# Mutations in a minibinder against a Xylariomycetidae antifreeze protein

Target antifreeze protein: MKTTIIITSLATIAQLVAANGSLRTCTGNDCSTNCAISTVTPPANGSGGCVAIPNTKSVQSVARDSGFIFTVYTDSNCNSGATAVRSGCVRGNWAAYSYDRGS

Starting binder, 87 residues: QNDGFKLSPNAAKLVELVAKSDFTKVSAAERFKKDALRLGLTLKELEDVTIEATVALKEKYKGNMKEFREAHKNLLDAYDEIKREIQ

Co-folded model of the target and the binder:
Amino acid sequence: MKTTIIITSLATIAQLVAANGSLRTCTGNDCSTNCAISTVTPPANGSGGCVAIPNTKSVQSVARDSGFIFTVYTDSNCNSGATAVRSGCVRGNWAAYSYDRGS
Amino acid sequence: QNDGFKLSPNAAKLVELVAKSDFTKVSAAERFKKDALRLGLTLKELEDVTIEATVALKEKYKGNMKEFREAHKNLLDAYDEIKREIQ
Repeated sequence: MKTTIIITSLATIAQLVAANGSLRTCTGNDCSTNCAISTVTPPANGSGGCVAIPNTKSVQSVARDSGFIFTVYTDSNCNSGATAVRSGCVRGNWAAYSYDRGS
Repeated sequence: QNDGFKLSPNAAKLVELVAKSDFTKVSAAERFKKDALRLGLTLKELEDVTIEATVALKEKYKGNMKEFREAHKNLLDAYDEIKREIQ
């Protein structure tokens, strides 16, 4: 049992398998006005839940690690207007986001 | 809309394939991989496709996390295989 596992070493670990993801949300439509940062941790099954972001007019992915994919929605339950978030400024009337592993 | 981003024509075809296929089946992911390699996507295009395809799967399987998770895993496995082949 050479694996020992180690390898994985657990990699102690490996928990490091994914870094946190970060999303900038702003009440202005310019990714610059009245902004906050939402931070998410790696989701256990690869996909995270739905997070409300009221009064948001622009969003932008700011994590340098590409381990996450953020989607924004026009309703607060992540059902309508699904739109990918990238490093460019994504303008709209956003009410929620979801996040998924990217690899 | 996002004025700073636009999929290439080949990338857009692959996202459409994901949206129209049953990605809970491994065979759809195999078709996706073959088409991506045939179309000669760059790594950047492949990353863009994977992001947009994830959104397409979110829309397709909304309300059904089990199916989304299965389809998304098949997409990401294909992405990893394609990335390995083009590097």

In the starting complex, binder helix 3 lay across target Ile69, Ala82 to Ala84 and Arg86, a residue also reached by the binder's N-terminal loop. Helix 4 met target Asn45 and the C-terminal stretch from Asp100 to Ser103.

All structures and binding changes were computed, reflecting how a structure prediction rated each interface, and none was measured. Each design was built from and compared with the best so far, termed the reference. Mutated residues are the binder's, and their contact partners are the target's.

## Helices 3 and 4

Design 1 combined Leu76→Gln and Tyr79→Gln in helix 4, where the leucine rested against Arg101 and Ser103 and the tyrosine against Ser103. The pair was predicted to be deleterious. Gln76 hydrogen-bonded to the backbone of Arg101 and Gly102, while Gln79 made no lasting contact. Polar bonds perhaps compensated poorly for the lost packing.

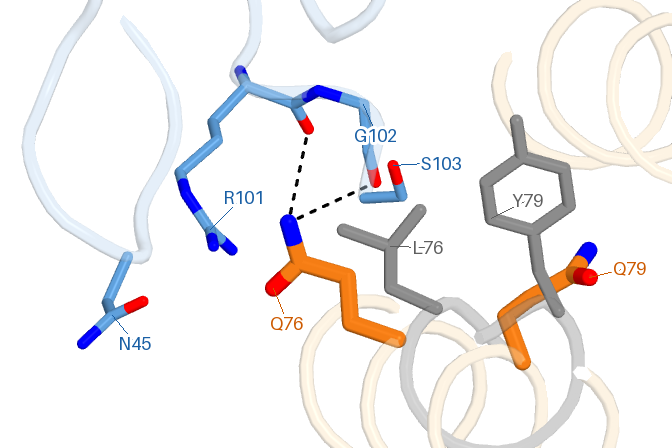
Leu76→Gln and Tyr79→Gln near Arg101, Gly102 and Ser103, with old side chains gray, new ones orange and target residues blue. The close-ups each come from a single predicted structure, whose polar contacts are dashed; the discussion ignores those that don't recur across predictions.

Design 2 carried Lys44→Glu, at a helix 3 position without stable contacts, and Phe68→Trp, where the helix 4 ring lay against Asp100. Predicted to be beneficial, it became the reference. Trp68 hydrogen-bonded to Ser47, Glu44 stayed unengaged, and binder Ile51 gained a backbone hydrogen bond with Gly102. Neither mutation could be credited alone.

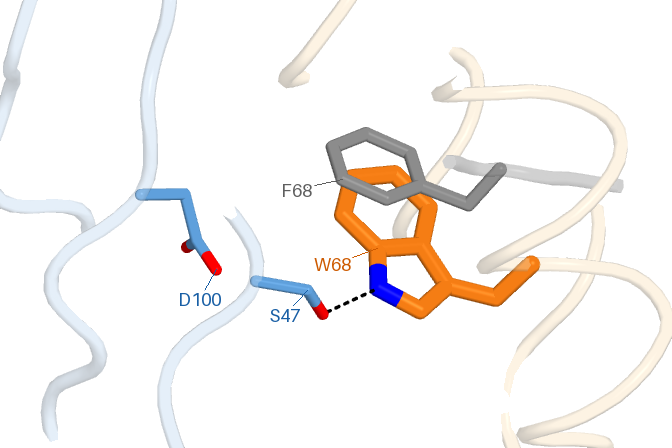
Phe68→Trp beside target Ser47 and Asp100.

In design 3, Tyr79→His and Asp80→Arg replaced a contact with Ser103 and a salt bridge to Arg101, respectively. The predicted effect was strongly deleterious. His79 hydrogen-bonded to Ser103, but Arg80 only grazed Gly102 and Ser103. Reversing a charge near Arg101 was a plausible cause.

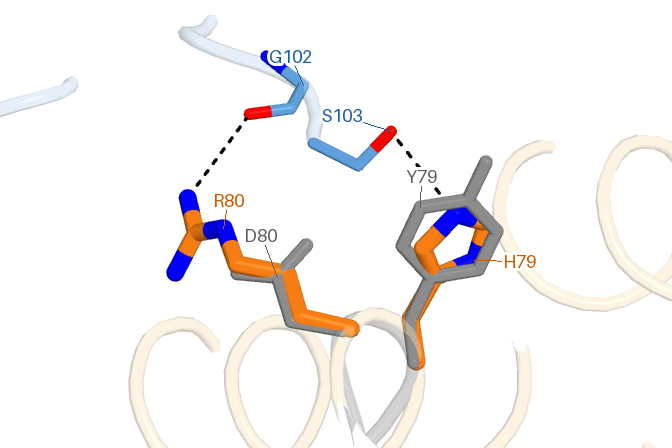
Tyr79→His and Asp80→Arg near target Gly102 and Ser103, with the old binder overlaid on the new pose.

Design 4 introduced Val55→His, at a helix 3 contact with Ala82 and Ala84, and His72→Lys, where helix 4 hydrogen-bonded to the Arg101 backbone. This was predicted to be strongly deleterious, and the binder could not be placed reliably. Histidine may have crowded the alanines, or lysine may have been repelled by Arg101.

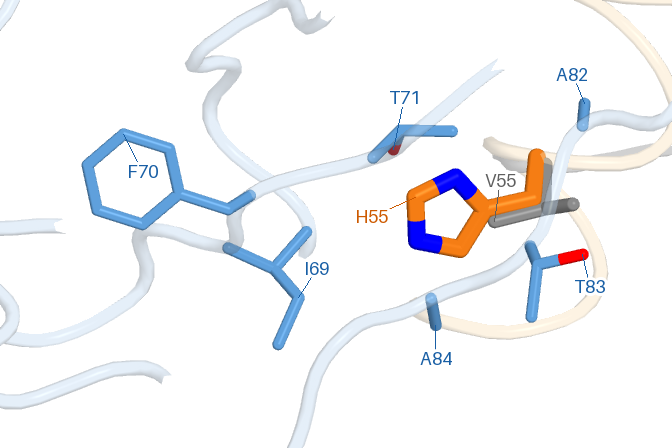
Val55→His near target Ile69, Thr71, Ala82 and Ala84, with the variant overlaid on the earlier pose.

## The N-terminal loop

Design 5 tested Phe5→Asn alone, removing a ring that leaned on Arg86. The mutation was predicted to be beneficial and was carried forward. Asn5 kept the contact and added a backbone hydrogen bond, and the binder repositioned, bringing its Leu7, Asp48 and Glu52 against Arg86. The smaller side chain probably made room around the arginine.

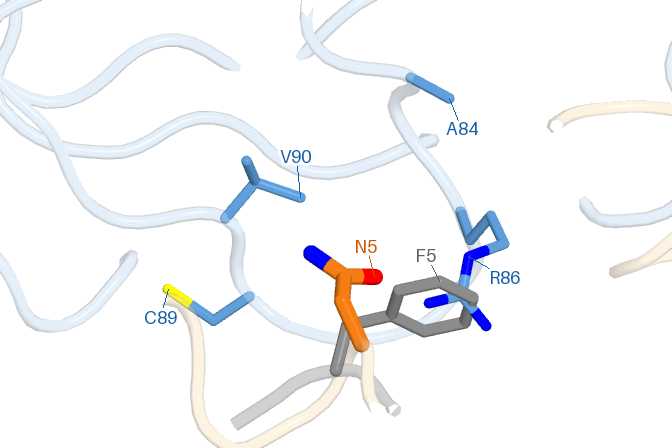
Phe5→Asn near target Ala84, Arg86, Cys89 and Val90, with the old binder overlaid on the new pose.

Design 6 paired Gln1→Val with Leu7→Ala. The glutamine had brushed Thr83 and Arg91, and the leucine had lain against Arg86. Together they were predicted to be strongly deleterious. Val1 met Cys89, but Ala7 hardly reached Arg86, and binder Asn5 lost its hydrogen bond there. The loop had apparently loosened around the arginine.

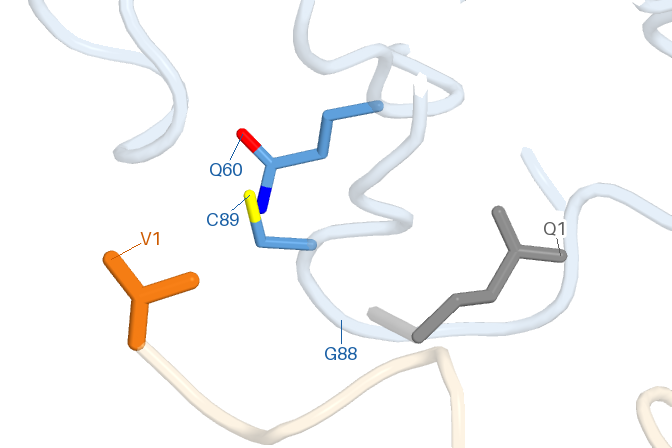
Gln1→Val near target Gly88 and Cys89, with the old binder overlaid on the new pose.

In design 7, Asn2→Tyr altered a contact with Val90, and Val55→Ile enlarged a side chain touching Thr71 and Ala84. A strongly deleterious effect was predicted. Tyr2 only skimmed Ser87, Ile55 sat against Ala82 and Ala84, and the binder moved, losing loop contacts with Arg86 and Arg91. Extra bulk at either position could have displaced it.

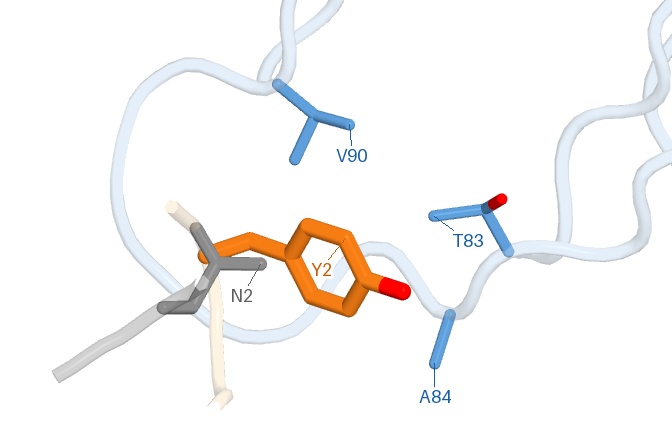
Asn2→Tyr near target Thr83, Ala84 and Val90, with the old binder overlaid on the new pose.

## Helix 3 near Ala82 and Arg86

Design 8 changed only Glu59→Tyr, at a contact with Ala82. It was predicted to be strongly deleterious. Tyr59 left Ala82 and made only glancing contact with Asn79, suggesting that the ring fitted poorly or that the acid mattered.

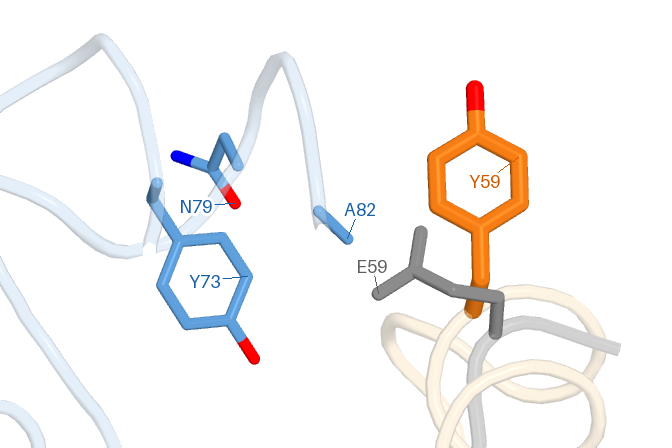
Glu59→Tyr near target Tyr73, Asn79 and Ala82.

Design 9 combined Lys6→Trp, at the fringe of Arg86, with Glu52→Gln, where the glutamate touched Ala84 and formed a salt bridge with Arg86. The prediction was strongly deleterious, with no dependable binding mode. Glutamine preserves shape but not charge, so the salt bridge may have been needed, although the bulky tryptophan could also have interfered.

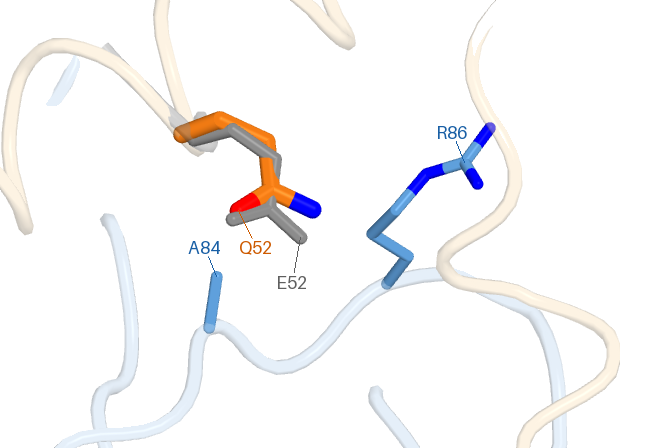
Glu52→Gln beside target Ala84 and Arg86.

In design 10, Asp3→Glu lengthened the acid paired with Arg91, and Glu52→Val replaced the one paired with Arg86. These mutations were predicted to be strongly deleterious. Glu3 merely brushed Gly88 and Cys89, and Val52 scarcely reached Arg86. Losing either salt bridge might have been responsible.

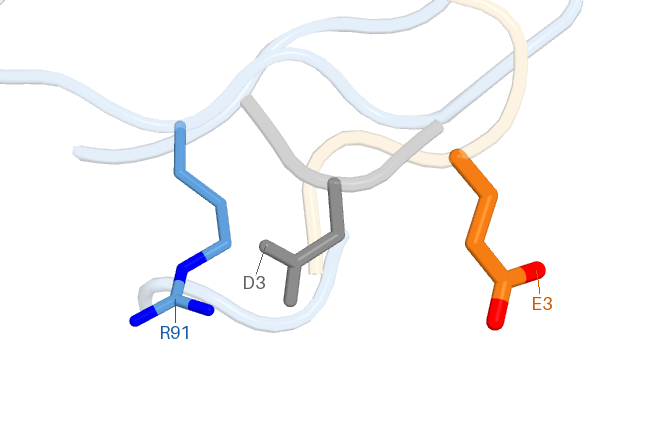
Asp3→Glu near target Arg91.

Design 11 introduced Glu52→Tyr and Glu59→Met at the Arg86 salt bridge and the Ala82 contact, respectively. It too was predicted to be strongly deleterious, and its placement was uncertain. The result was consistent with a need for acid at position 52, though that position was never mutated alone.

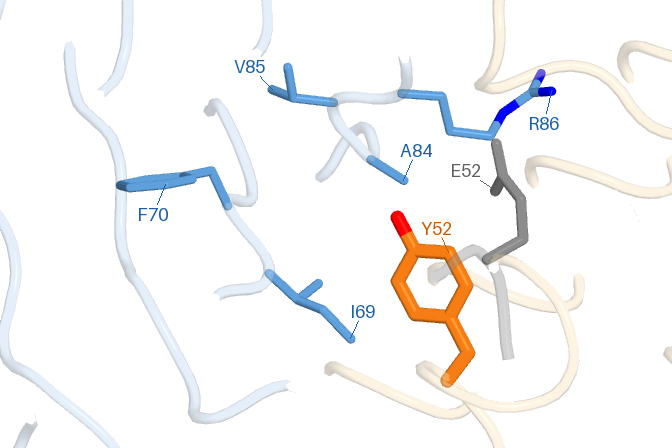
Glu52→Tyr near target Ala84, Val85 and Arg86, with the variant overlaid on the earlier pose.

## The flanks of the interface

Design 12 shortened two side chains through Thr54→Ser, against Ile69, and Arg69→Ala, in light contact with Asn45. The pair was predicted to be strongly deleterious. Ser54 still met Ile69 and Ala69 had no stable partner, while binder Trp68 and His72 lost their hydrogen bonds. The small local changes did not readily explain so large an effect.

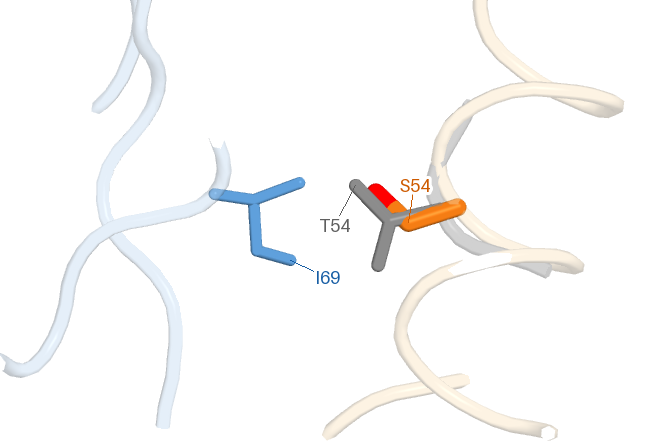
Thr54→Ser beside target Ile69.

Design 13 carried Asp3→Ser, at the Arg91 salt bridge, and Gly4→Ser, which lay loosely by Gly88 and Cys89. The change was predicted to be neutral, leaving the reference in place. Ser3 disengaged, and Ser4 skimmed Arg86 to Cys89. The salt bridge therefore seemed dispensable, pointing toward Glu52→Val as the problem in design 10.

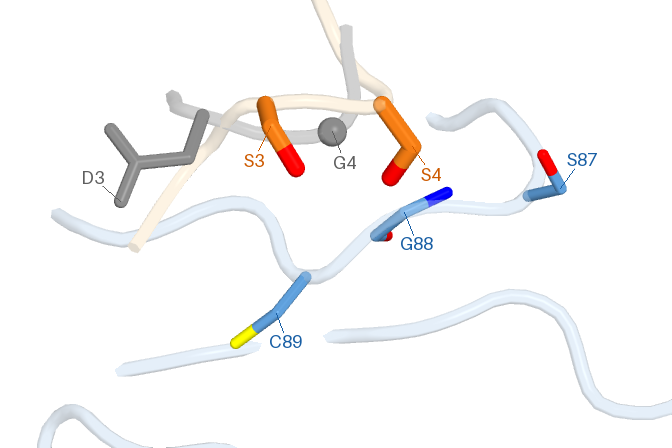
Asp3→Ser and Gly4→Ser near target Ser87, Gly88 and Cys89, with the old binder overlaid on the new pose.

In design 14, Tyr79→Arg replaced a ring that now only grazed Asp65 and Gly102. The predicted effect was neutral, and the mutation was not kept. Arg79 hydrogen-bonded to the Gly102 backbone, but binder His72 and Leu76 lost contact with Arg101, possibly cancelling any gain.

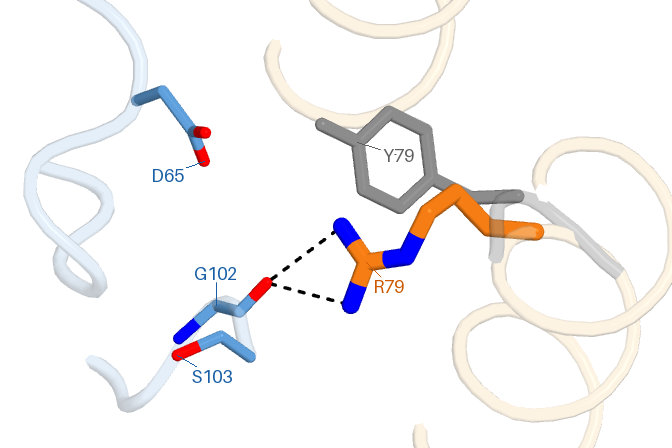
Tyr79→Arg near target Asp65, Gly102 and Ser103.

Design 15 made helix 3 more hydrophobic through Glu44→Ile, at the edge of Arg64, and Glu59→Leu, against Ala82. This was predicted to be deleterious. Ile44 and Leu59 rested against those same partners, while binder His72 and Leu76 left Arg101. Losing negative charge may have been unfavorable at this arginine-rich site.

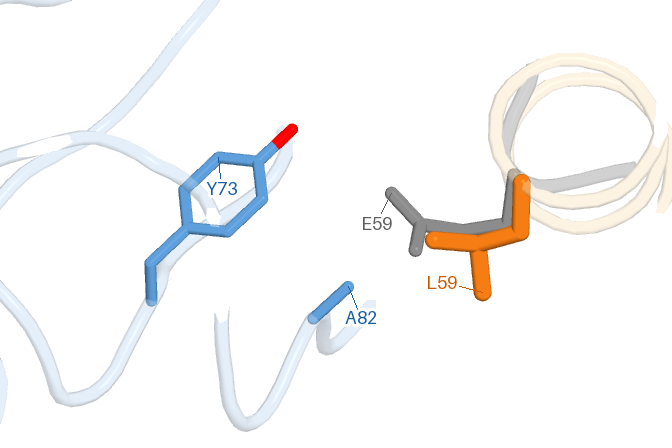
Glu59→Leu near target Tyr73 and Ala82.

Design 16 combined Ala12→Glu, at a helix 1 position without persistent contacts, and Trp68→Phe, a reversion at the hydrogen bond to Ser47. The combination was predicted to be beneficial and became the reference. Phe68 returned to Asp100, and binder Glu44 and Glu47 engaged Arg64, although Glu12 stayed unengaged. Either the added charge or the smaller ring could have helped, and tryptophan was evidently not required.

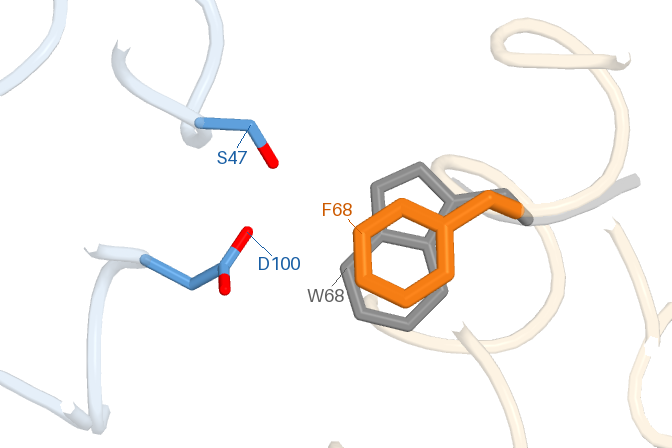
Trp68→Phe beside target Ser47 and Asp100.

Design 17 introduced Glu47→Lys and Asp48→Glu. Glu47 had formed a salt bridge with Arg64 while lying near the like-charged Asp65, and Asp48 had bridged Arg64 and Arg86. A deleterious effect was predicted. Lys47 paired with Asp65 and Glu48 kept Arg86, but neither held Arg64, which probably mattered more than the new ion pair.

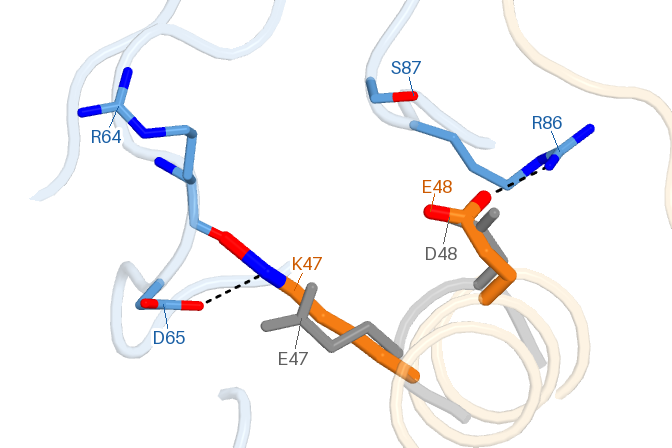
Glu47→Lys and Asp48→Glu near target Arg64, Asp65 and Arg86.

Design 18 combined Gln1→Val, in faint contact with Thr83, Val90, Arg91 and Trp94, and Arg69→His, against Asn45. The pair was predicted to be neutral and was not retained. Val1 had no settled partner, and His69 brushed Asn45 to Ser47. Tolerance of valine here suggested that Leu7→Ala had driven the loss in design 6.

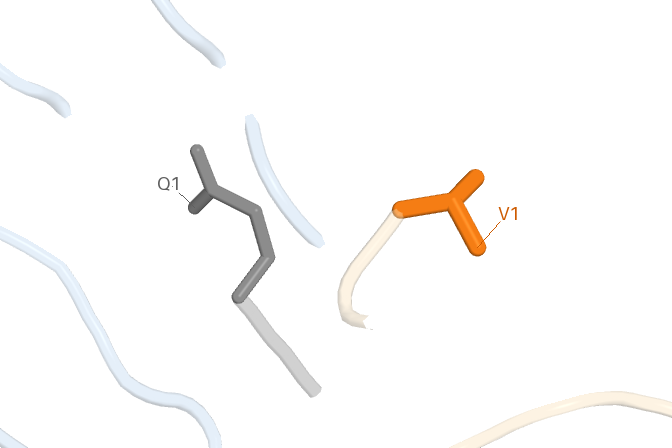
Gln1→Val, with the old binder overlaid on the new pose and no target residue close enough to draw.

## The interface as a whole

Design 16 was the best overall, with a confidently modelled interface and a large predicted improvement over the start. It retained Phe5→Asn, Ala12→Glu and Lys44→Glu.

Final sequence: QNDGNKLSPNAEKLVELVAKSDFTKVSAAERFKKDALRLGLTLEELEDVTIEATVALKEKYKGNMKEFREAHKNLLDAYDEIKREIQ

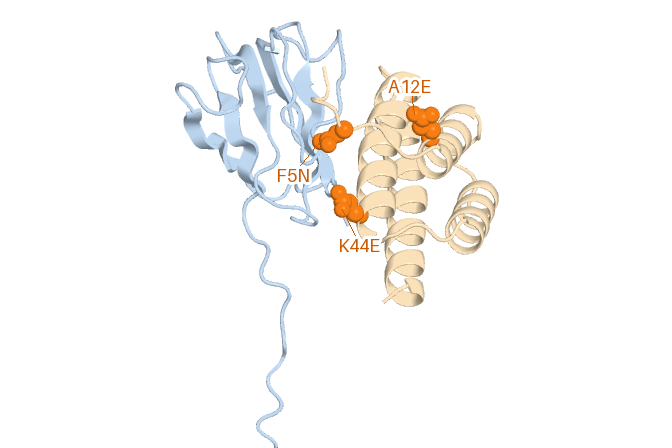
The final complex, with the target pale blue, the binder pale orange and side chains differing from the start as orange spheres.

The predictions favored acids facing the target's arginines: binder Glu47 at Arg64, Glu52 at Arg86 and Asp48 between them. Around Arg86, they also favored asparagine over phenylalanine at position 5, the only isolated gain, and the hydrophobic Leu7. Binder Ile51, Thr54 and Val55 supplied compact packing across target Ile69, Thr71, Ala82 and Ala84, with Glu59 beside Ala82. Binder Lys58 and Phe68 met Asp100, while His72 and Leu76 covered Arg101. Binder positions 1, 3, 4, 69 and 79 tolerated some substitutions.

The predictions argued against tyrosine at 59 and, less certainly because these mutations came in pairs, against removing the acid at 52, enlarging Val55, shortening Leu7, making Leu76 polar or placing positive charges at 47, 72 or 80, near the target's arginines.